Engineer: The binder, an antibody Fv, covers a helical surface and neighboring strands on an antibiotic biosynthesis monooxygenase from Azospirillaceae.

The target is: MIAQLIRLEVAPELREQALALQQVNVEQTRLEPGCRRFDFAAAKDEPGVYYVWEVFDDQAALAAHYAGAYFQAWRTWMLAQPEGKVVRTRFPIDPLWL

The starting design is: VH: QVQLQESGPGLVKPSETLSLTCTVSGFSLSEYDVHWVRQAPGKGLEWLGVIIDGEVSLYNTPFTSRLTISVDTSKNQFSLKLSSVTAADTAVYYCARPLHYGRDHWGQGTLVTVSS VL: EIVLTQSPDFQSVTPKEKVTITCRASQSVGYLVHWYQQKPDQSPKLLIKHASERASGIPSRFSGSGSGTDFTLTINSLEAEDAATYYCQQIFILPRTFGQGTKLEIK

Predicted complex (target, then binder):
Amino acid sequence: MIAQLIRLEVAPELREQALALQQVNVEQTRLEPGCRRFDFAAAKDEPGVYYVWEVFDDQAALAAHYAGAYFQAWRTWMLAQPEGKVVRTRFPIDPLWL
Amino acid sequence: QVQLQESGPGLVKPSETLSLTCTVSGFSLSEYDVHWVRQAPGKGLEWLGVIIDGEVSLYNTPFTSRLTISVDTSKNQFSLKLSSVTAADTAVYYCARPLHYGRDHWGQGTLVTVSS
Amino acid sequence: EIVLTQSPDFQSVTPKEKVTITCRASQSVGYLVHWYQQKPDQSPKLLIKHASERASGIPSRFSGSGSGTDFTLTINSLEAEDAATYYCQQIFILPRTFGQGTKLEIK
């Protein structure tokens, strides 16, 4: 299994757009055959901070997720923003107990 | 300042492995996607593949069995290896960082000729 | 795979004329098309992003339009320096794909 924790920090003016893209991303990713978990949550008492818990069958499943239109729509949108406005930190992790 | 520079041998024999390096500066390896694109002489642009998060490689369908794209974080380098080359693999090879913070960055390109 | 088909393949044009290049996708890509300009012996240069937004430093004579499957690059008053090959690219999914190119030459 491949797992990663994602921390997103989104500037106030971009939060509505980010959440709209991520809602589609979450809904569609959970339908992927190789997706085991894709959970999106807002950090408590930290506006604009979000966490995503992601688990996929293997590297090929993660690659299939990255190749898809809903992830690409999110990725190209976030990378087009001014530096520091959308900050994505990726923590690759080993799932010990699921 | 963001810079990308391709390097590698200009001549490769048929059936051997073509190996190229893209040396990058001015950005963090964890924050971007690096793409490889080639162009045969007199022909159009052909997308080869990408590495995302410095770890996840995706390849164009015709290349899935021959192409490896990887990262050497200690050297700020992205690598391309194409095995079992033929004359059809003769091209200018580019590495690129597509639209990022409103800007698109391409290397100069390096010509690789596959010839006996 | 999404196939992009450009038209025309080649056009010989007179300075000051309006030039239109089309790109048709084999399936809908929304607005997720880029246009590139490439001069001989140079790397491709981004002209238009997301179908209609000029990239930084691109002259206002370049414009793009379209969505879904049909996209257009327009050069409203051609200048001699615009002689180049033009490519559309979809950024909707991976693998990325380019159109076959449109070569513009000056008469």

How should I read the comparisons?

Analyst: Every structure and outcome here is a computed prediction, with nothing measured experimentally. Numbering is sequential along each chain. Binder residues carry VH or VL, and the others belong to the target.

Engineer: What does VH D53S + VH S57K + VL R96Y do?

Analyst: This variant is far inferior by the score. It removes VH Asp53, which forms salt bridges with Arg75, Arg88 and Arg90, and VL Arg96, which hydrogen-bonds to Gln72. VH Ser57 has no stable contact to lose. The variant cannot be placed reliably, so its new contacts are unknown.

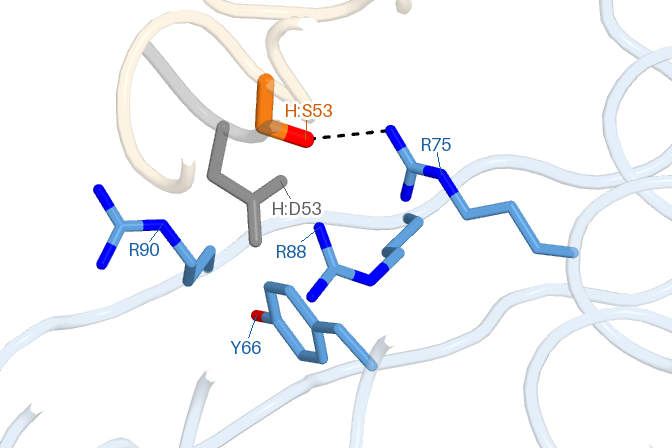
VH D53S is shown with Tyr66, Arg75, Arg88 and Arg90, the old side chain gray, the new one orange and the target's residues blue. Only one of the repeated predictions is pictured each time, with dashes for its possible hydrogen bonds; the text goes by what most predictions agree on, which may be fewer bonds.

Engineer: And VH I52N + VH L99F + VL L94A?

Analyst: Expect a much weaker binder. VH Asn52 still rests on Tyr66 and VH Phe99 reaches Ala80, but VL Ala94 loses the leucine's packing on Ala67 and Gln72 and its backbone hydrogen bond to Ala67. That loss is a plausible cause.

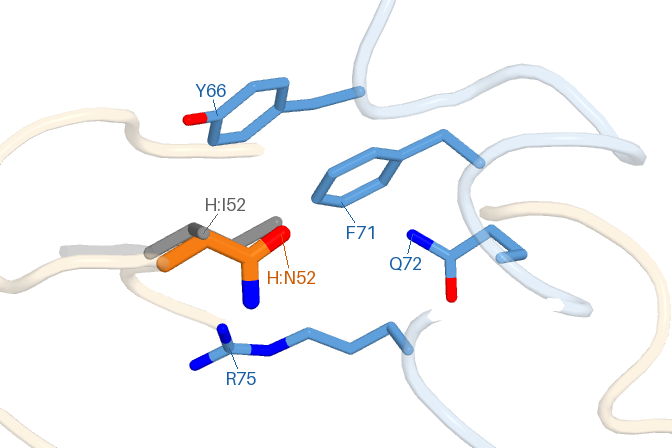
VH I52N is shown with Tyr66, Phe71, Gln72 and Arg75.

Engineer: How about VH I52W + VH D53Q?

Analyst: By the score, it is far inferior. VH Trp52 adds contact with Arg75, while VH Gln53 hydrogen-bonds to Arg88 but forms no salt bridges. A neutral amide probably cannot replace a carboxylate among these arginines.

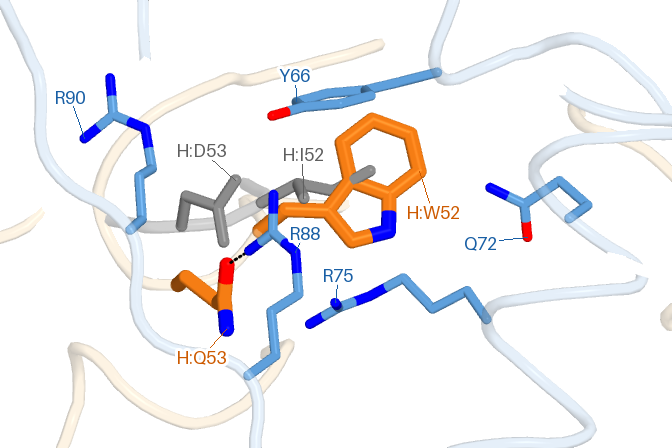
VH I52W + VH D53Q appears beside Tyr66, Arg75, Arg88 and Arg90.

Engineer: What follows from VH Y32M + VL L32V?

Analyst: The result is about level with the running best, still the starting design. The old residues only graze Arg75 and Thr76, respectively, and their replacements make no lasting contact, so little seems at stake.

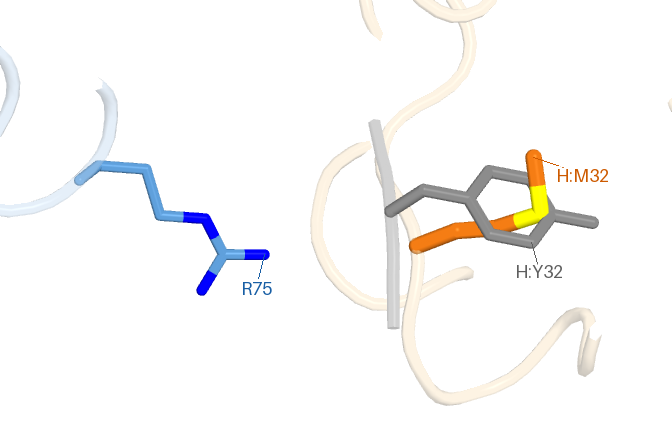
VH Y32M is drawn beside Arg75.

Engineer: And VL F92N + VL L94G?

Analyst: It is expected to be a much weaker binder. VL Asn92 only brushes Ala69, where the phenylalanine packs, and VL Ile93 loses its hold there too. VL Gly94 gives up both packing and the backbone bond to Ala67, suggesting a loosened loop.

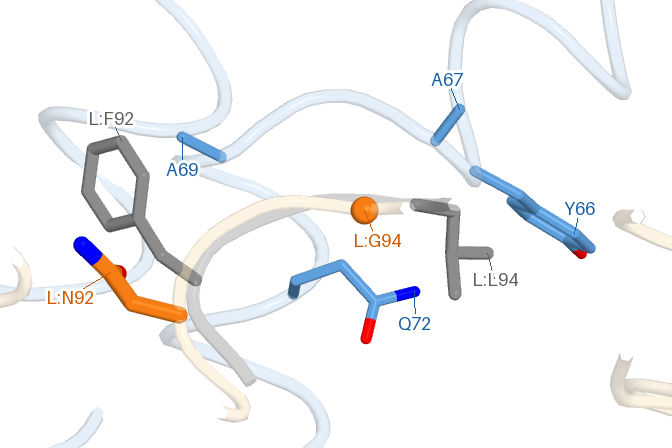
VL F92N + VL L94G is shown with Tyr66, Ala67, Ala69 and Gln72.

Engineer: Where does VH D53K + VH G102M + VL L32I land?

Analyst: Far below the running best by the score. VH Lys53 keeps the hydrogen bond to Tyr66 but puts positive charge beside Arg75 and Arg88, probably turning attraction into repulsion. The other mutated positions lose only marginal contacts.

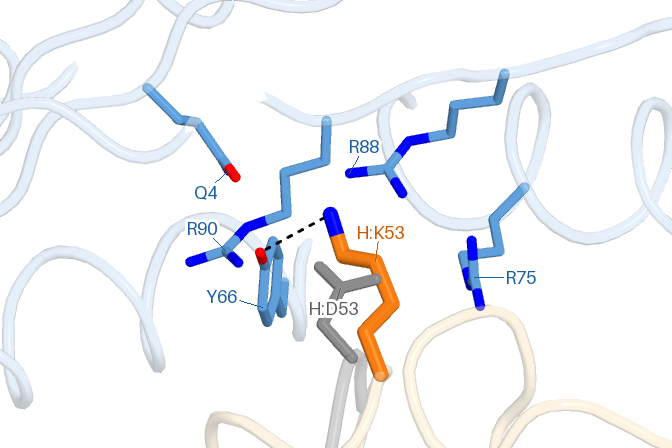
VH D53K appears with Tyr66, Arg75, Arg88 and Arg90.

Engineer: What about VH I52Y + VH D53M + VL L94F?

Analyst: This is also far inferior by the score. VH Tyr52 gains a hydrogen bond to Gln72, but VH Met53 lies against Arg75 and Arg88 without balancing their charge. VL Phe94 scarcely meets Ala67 and Gln72, so hydrophobic bulk alone seems no substitute for leucine.

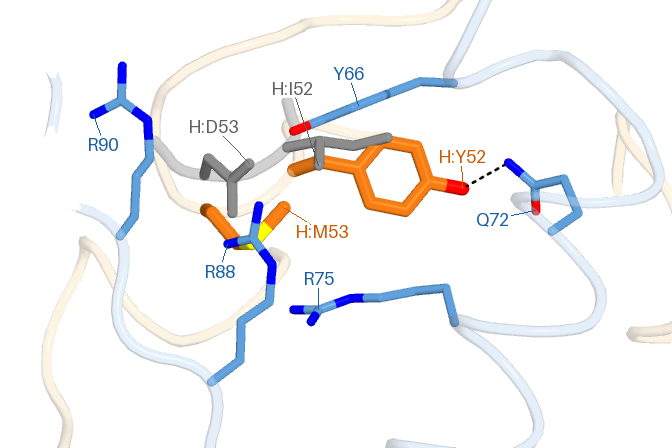
VH I52Y + VH D53M is drawn with Tyr66, Gln72, Arg75, Arg88 and Arg90.

Engineer: And VH G54T + VH E55D?

Analyst: This variant is expected to be a stronger binder and becomes the running best. The shorter VH Asp55 keeps the salt bridge to Arg90, packs against it and adds a backbone hydrogen bond to Gln59. VH Thr54 has no consistent contact, though it may restrict the CDR-H2 loop. Either mutation could contribute.

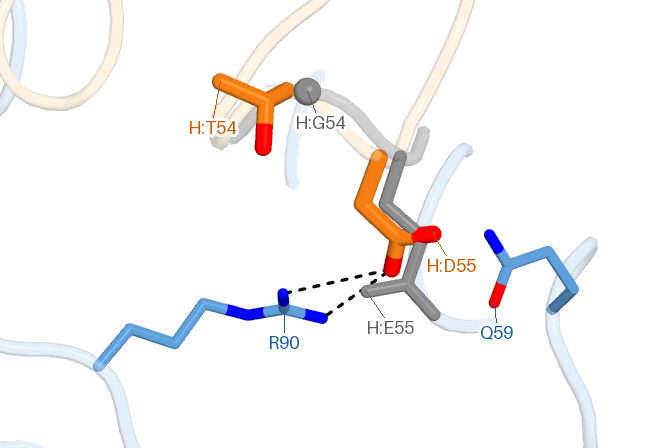
VH G54T + VH E55D is shown with Gln59 and Arg90.

Engineer: On that background, what does VH Y101N + VL I93L do?

Analyst: Predicted binding is about unchanged, so neither mutation is kept. VH Asn101 reduces the tyrosine's packing on Pro82 to a light touch, while VL Leu93 covers Ala69 as isoleucine does.

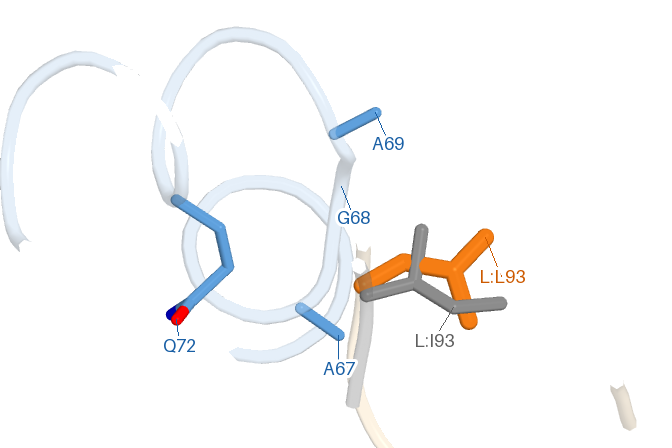
VL I93L appears beside Ala67, Gly68, Ala69 and Gln72.

Engineer: And VH I52Y + VH Y101N + VL I91V?

Analyst: It is inferior by the score. VH Tyr52 hydrogen-bonds to Gln72, VH Asn101 makes a backbone bond with Leu79, and VL Val91 skims Gln72 and Thr76. Elsewhere, packing of VH Tyr32 on Leu79 and VH Asp55 on Arg90 disappears. These mixed changes do not clearly explain the decline.

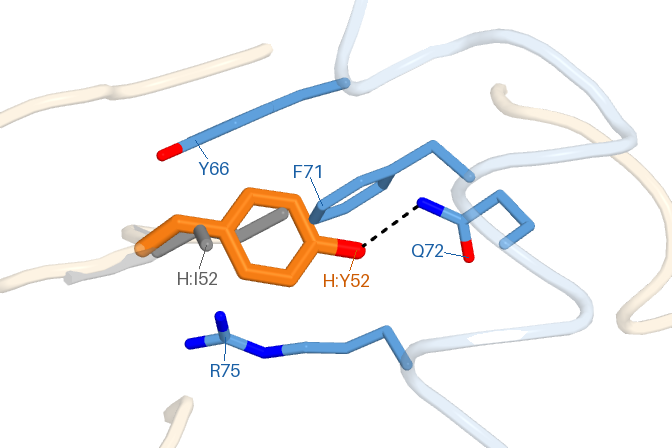
VH I52Y is drawn with Tyr66, Phe71, Gln72 and Arg75.

Engineer: How does VH L58V + VH Y101N + VL F92Y fare?

Analyst: It is superior by the score, and all three mutations carry forward. VH Val58 still covers Ala63 and Ala67, VL Tyr92 still covers Ala69, and VH Asn101 eases off Pro82. VH Asp53 gains a backbone hydrogen bond to Arg90, perhaps reflecting a better-seated loop, but no single mutation can take credit.

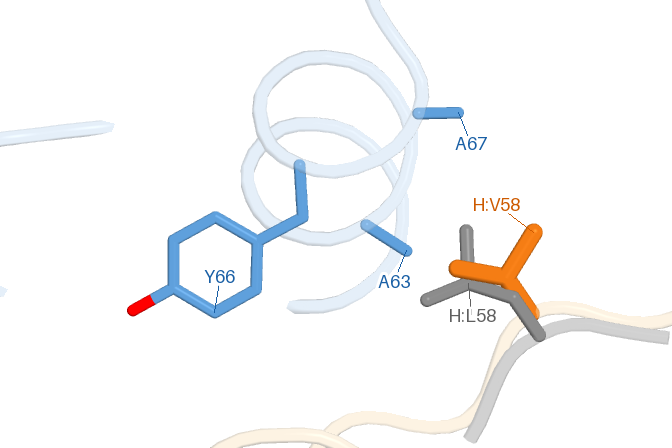
VH L58V is shown with Ala63, Tyr66 and Ala67.

Engineer: What about VL Y92K + VL L94K?

Analyst: A much weaker binder is expected. The old residues pack on Ala69, Ala67 and Gln72, whereas this variant has no dependable placement. Charged lysines probably suit that alanine-rich patch poorly.

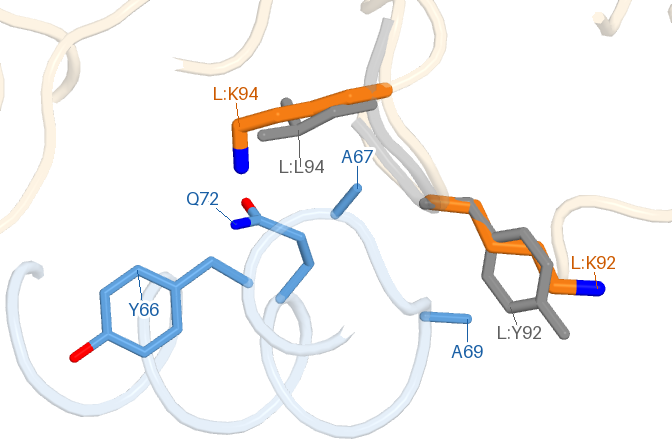
VL Y92K + VL L94K appears with Tyr66, Ala67, Ala69 and Gln72.

Engineer: And VH I52Y + VH D55G?

Analyst: Superior by the score, this becomes the running best. VH Tyr52 keeps Tyr66, adds packing on Phe71 and hydrogen-bonds to Gln72. VH Gly55 gives up Gln59 and Arg90, while VH Thr54 gains Leu62 and VH Asp53 trades its Tyr66 contacts for a salt bridge with Arg75. Since VH I52Y also occurs in inferior variants, its value may depend on context, with glycine perhaps helping the loop accommodate it.

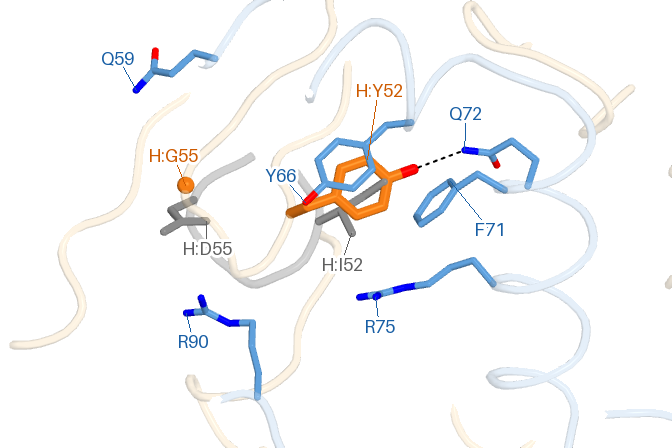
VH I52Y + VH D55G is drawn with Gln59, Tyr66, Phe71, Gln72 and Arg90.

Engineer: What comes of VH V58Y + VL H50Q + VL Y92Q?

Analyst: It is expected to be a weaker binder. VH Tyr58 adds contact with Ala67 and VL Gln92 keeps Ala69, but VL Gln50 lacks the histidine's hydrogen bond to Thr76. VH Tyr32 also loses its backbone bond to Arg75. Those polar losses may outweigh the added packing.

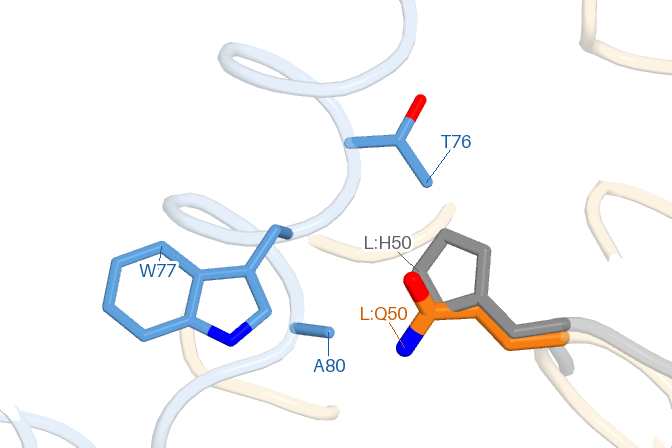
VL H50Q is shown with Thr76, Trp77 and Ala80.

Engineer: And VH N101R + VL R96L?

Analyst: The score hardly moves, and the running best stands. VH Arg101 keeps the backbone bond with Leu79 and adds a salt bridge to Glu83, while VL Leu96 cannot hydrogen-bond to Gln72. The effects may cancel, or both may be small.

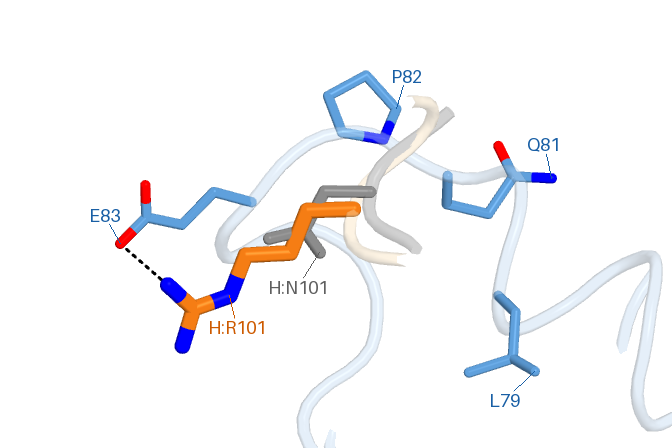
VH N101R appears beside Leu79, Gln81, Pro82 and Glu83.

Engineer: How about VL H50Y + VL I91D?

Analyst: By the score, it is inferior. VL Tyr50 bonds to the backbone of Thr76 and reaches Ala80, but VL Asp91 loses the isoleucine's packing on Thr76. VH Leu99 comes off Ala80, and VH Tyr32 and VH Gly102 lose backbone bonds to Arg75 and Leu79. The added bulk or charge may unsettle the fit along this helix.

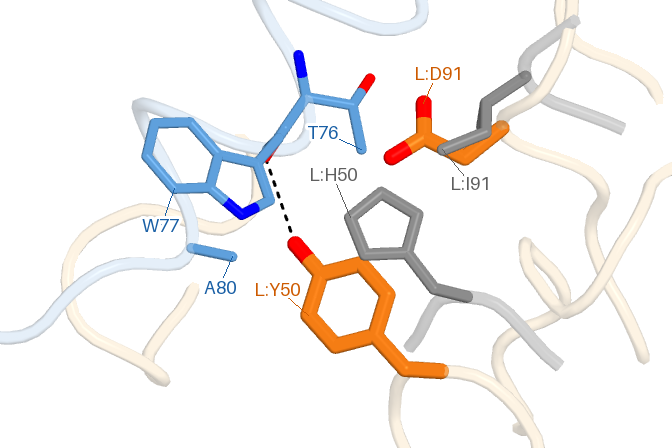
VL H50Y + VL I91D is drawn with Thr76, Trp77 and Ala80.

Engineer: Which design is best overall?

Analyst: The one carrying VH I52Y + VH G54T + VH E55G + VH L58V + VH Y101N + VL F92Y. It is far superior to the start by the score, and its interface is confidently predicted.

Its sequence is: VH: QVQLQESGPGLVKPSETLSLTCTVSGFSLSEYDVHWVRQAPGKGLEWLGVIYDTGVSVYNTPFTSRLTISVDTSKNQFSLKLSSVTAADTAVYYCARPLHNGRDHWGQGTLVTVSS VL: EIVLTQSPDFQSVTPKEKVTITCRASQSVGYLVHWYQQKPDQSPKLLIKHASERASGIPSRFSGSGSGTDFTLTINSLEAEDAATYYCQQIYILPRTFGQGTKLEIK

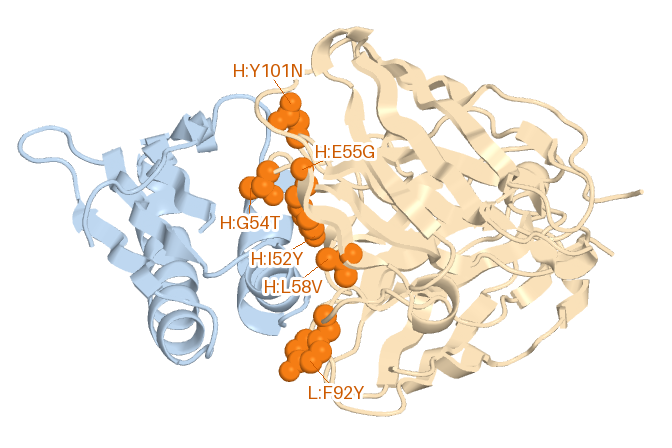
The whole final complex shows the target in pale blue, the binder in pale orange and side chains that differ from the start as orange spheres.

Engineer: So what does this target want from a binder?

Analyst: The predictions favor aspartate at VH 53, facing Arg75, Arg88 and Arg90, and leucine at VL 94, packed against Ala67 and Gln72. Every variant replacing either falls far behind, although each also carries other mutations.

Around them, the favored design has tyrosine at VH 52, paired with glycine at VH 55, to reach Tyr66, Phe71 and Gln72. Small hydrophobic side chains at VH 56 and VH 58 cover Ala63, and an aromatic ring at VL 92 covers Ala69. VL His50 and VL Ile91 meet Thr76, while the CDR-H3 backbone bonds with Leu79. The side chain at VH 101 appears freer to vary.

The predictions argue against neutral or positive residues at VH 53, lysines facing the alanine patch, smaller or bulkier replacements for VL Leu94, and changes that disturb the hydrogen bonding and packing around Thr76.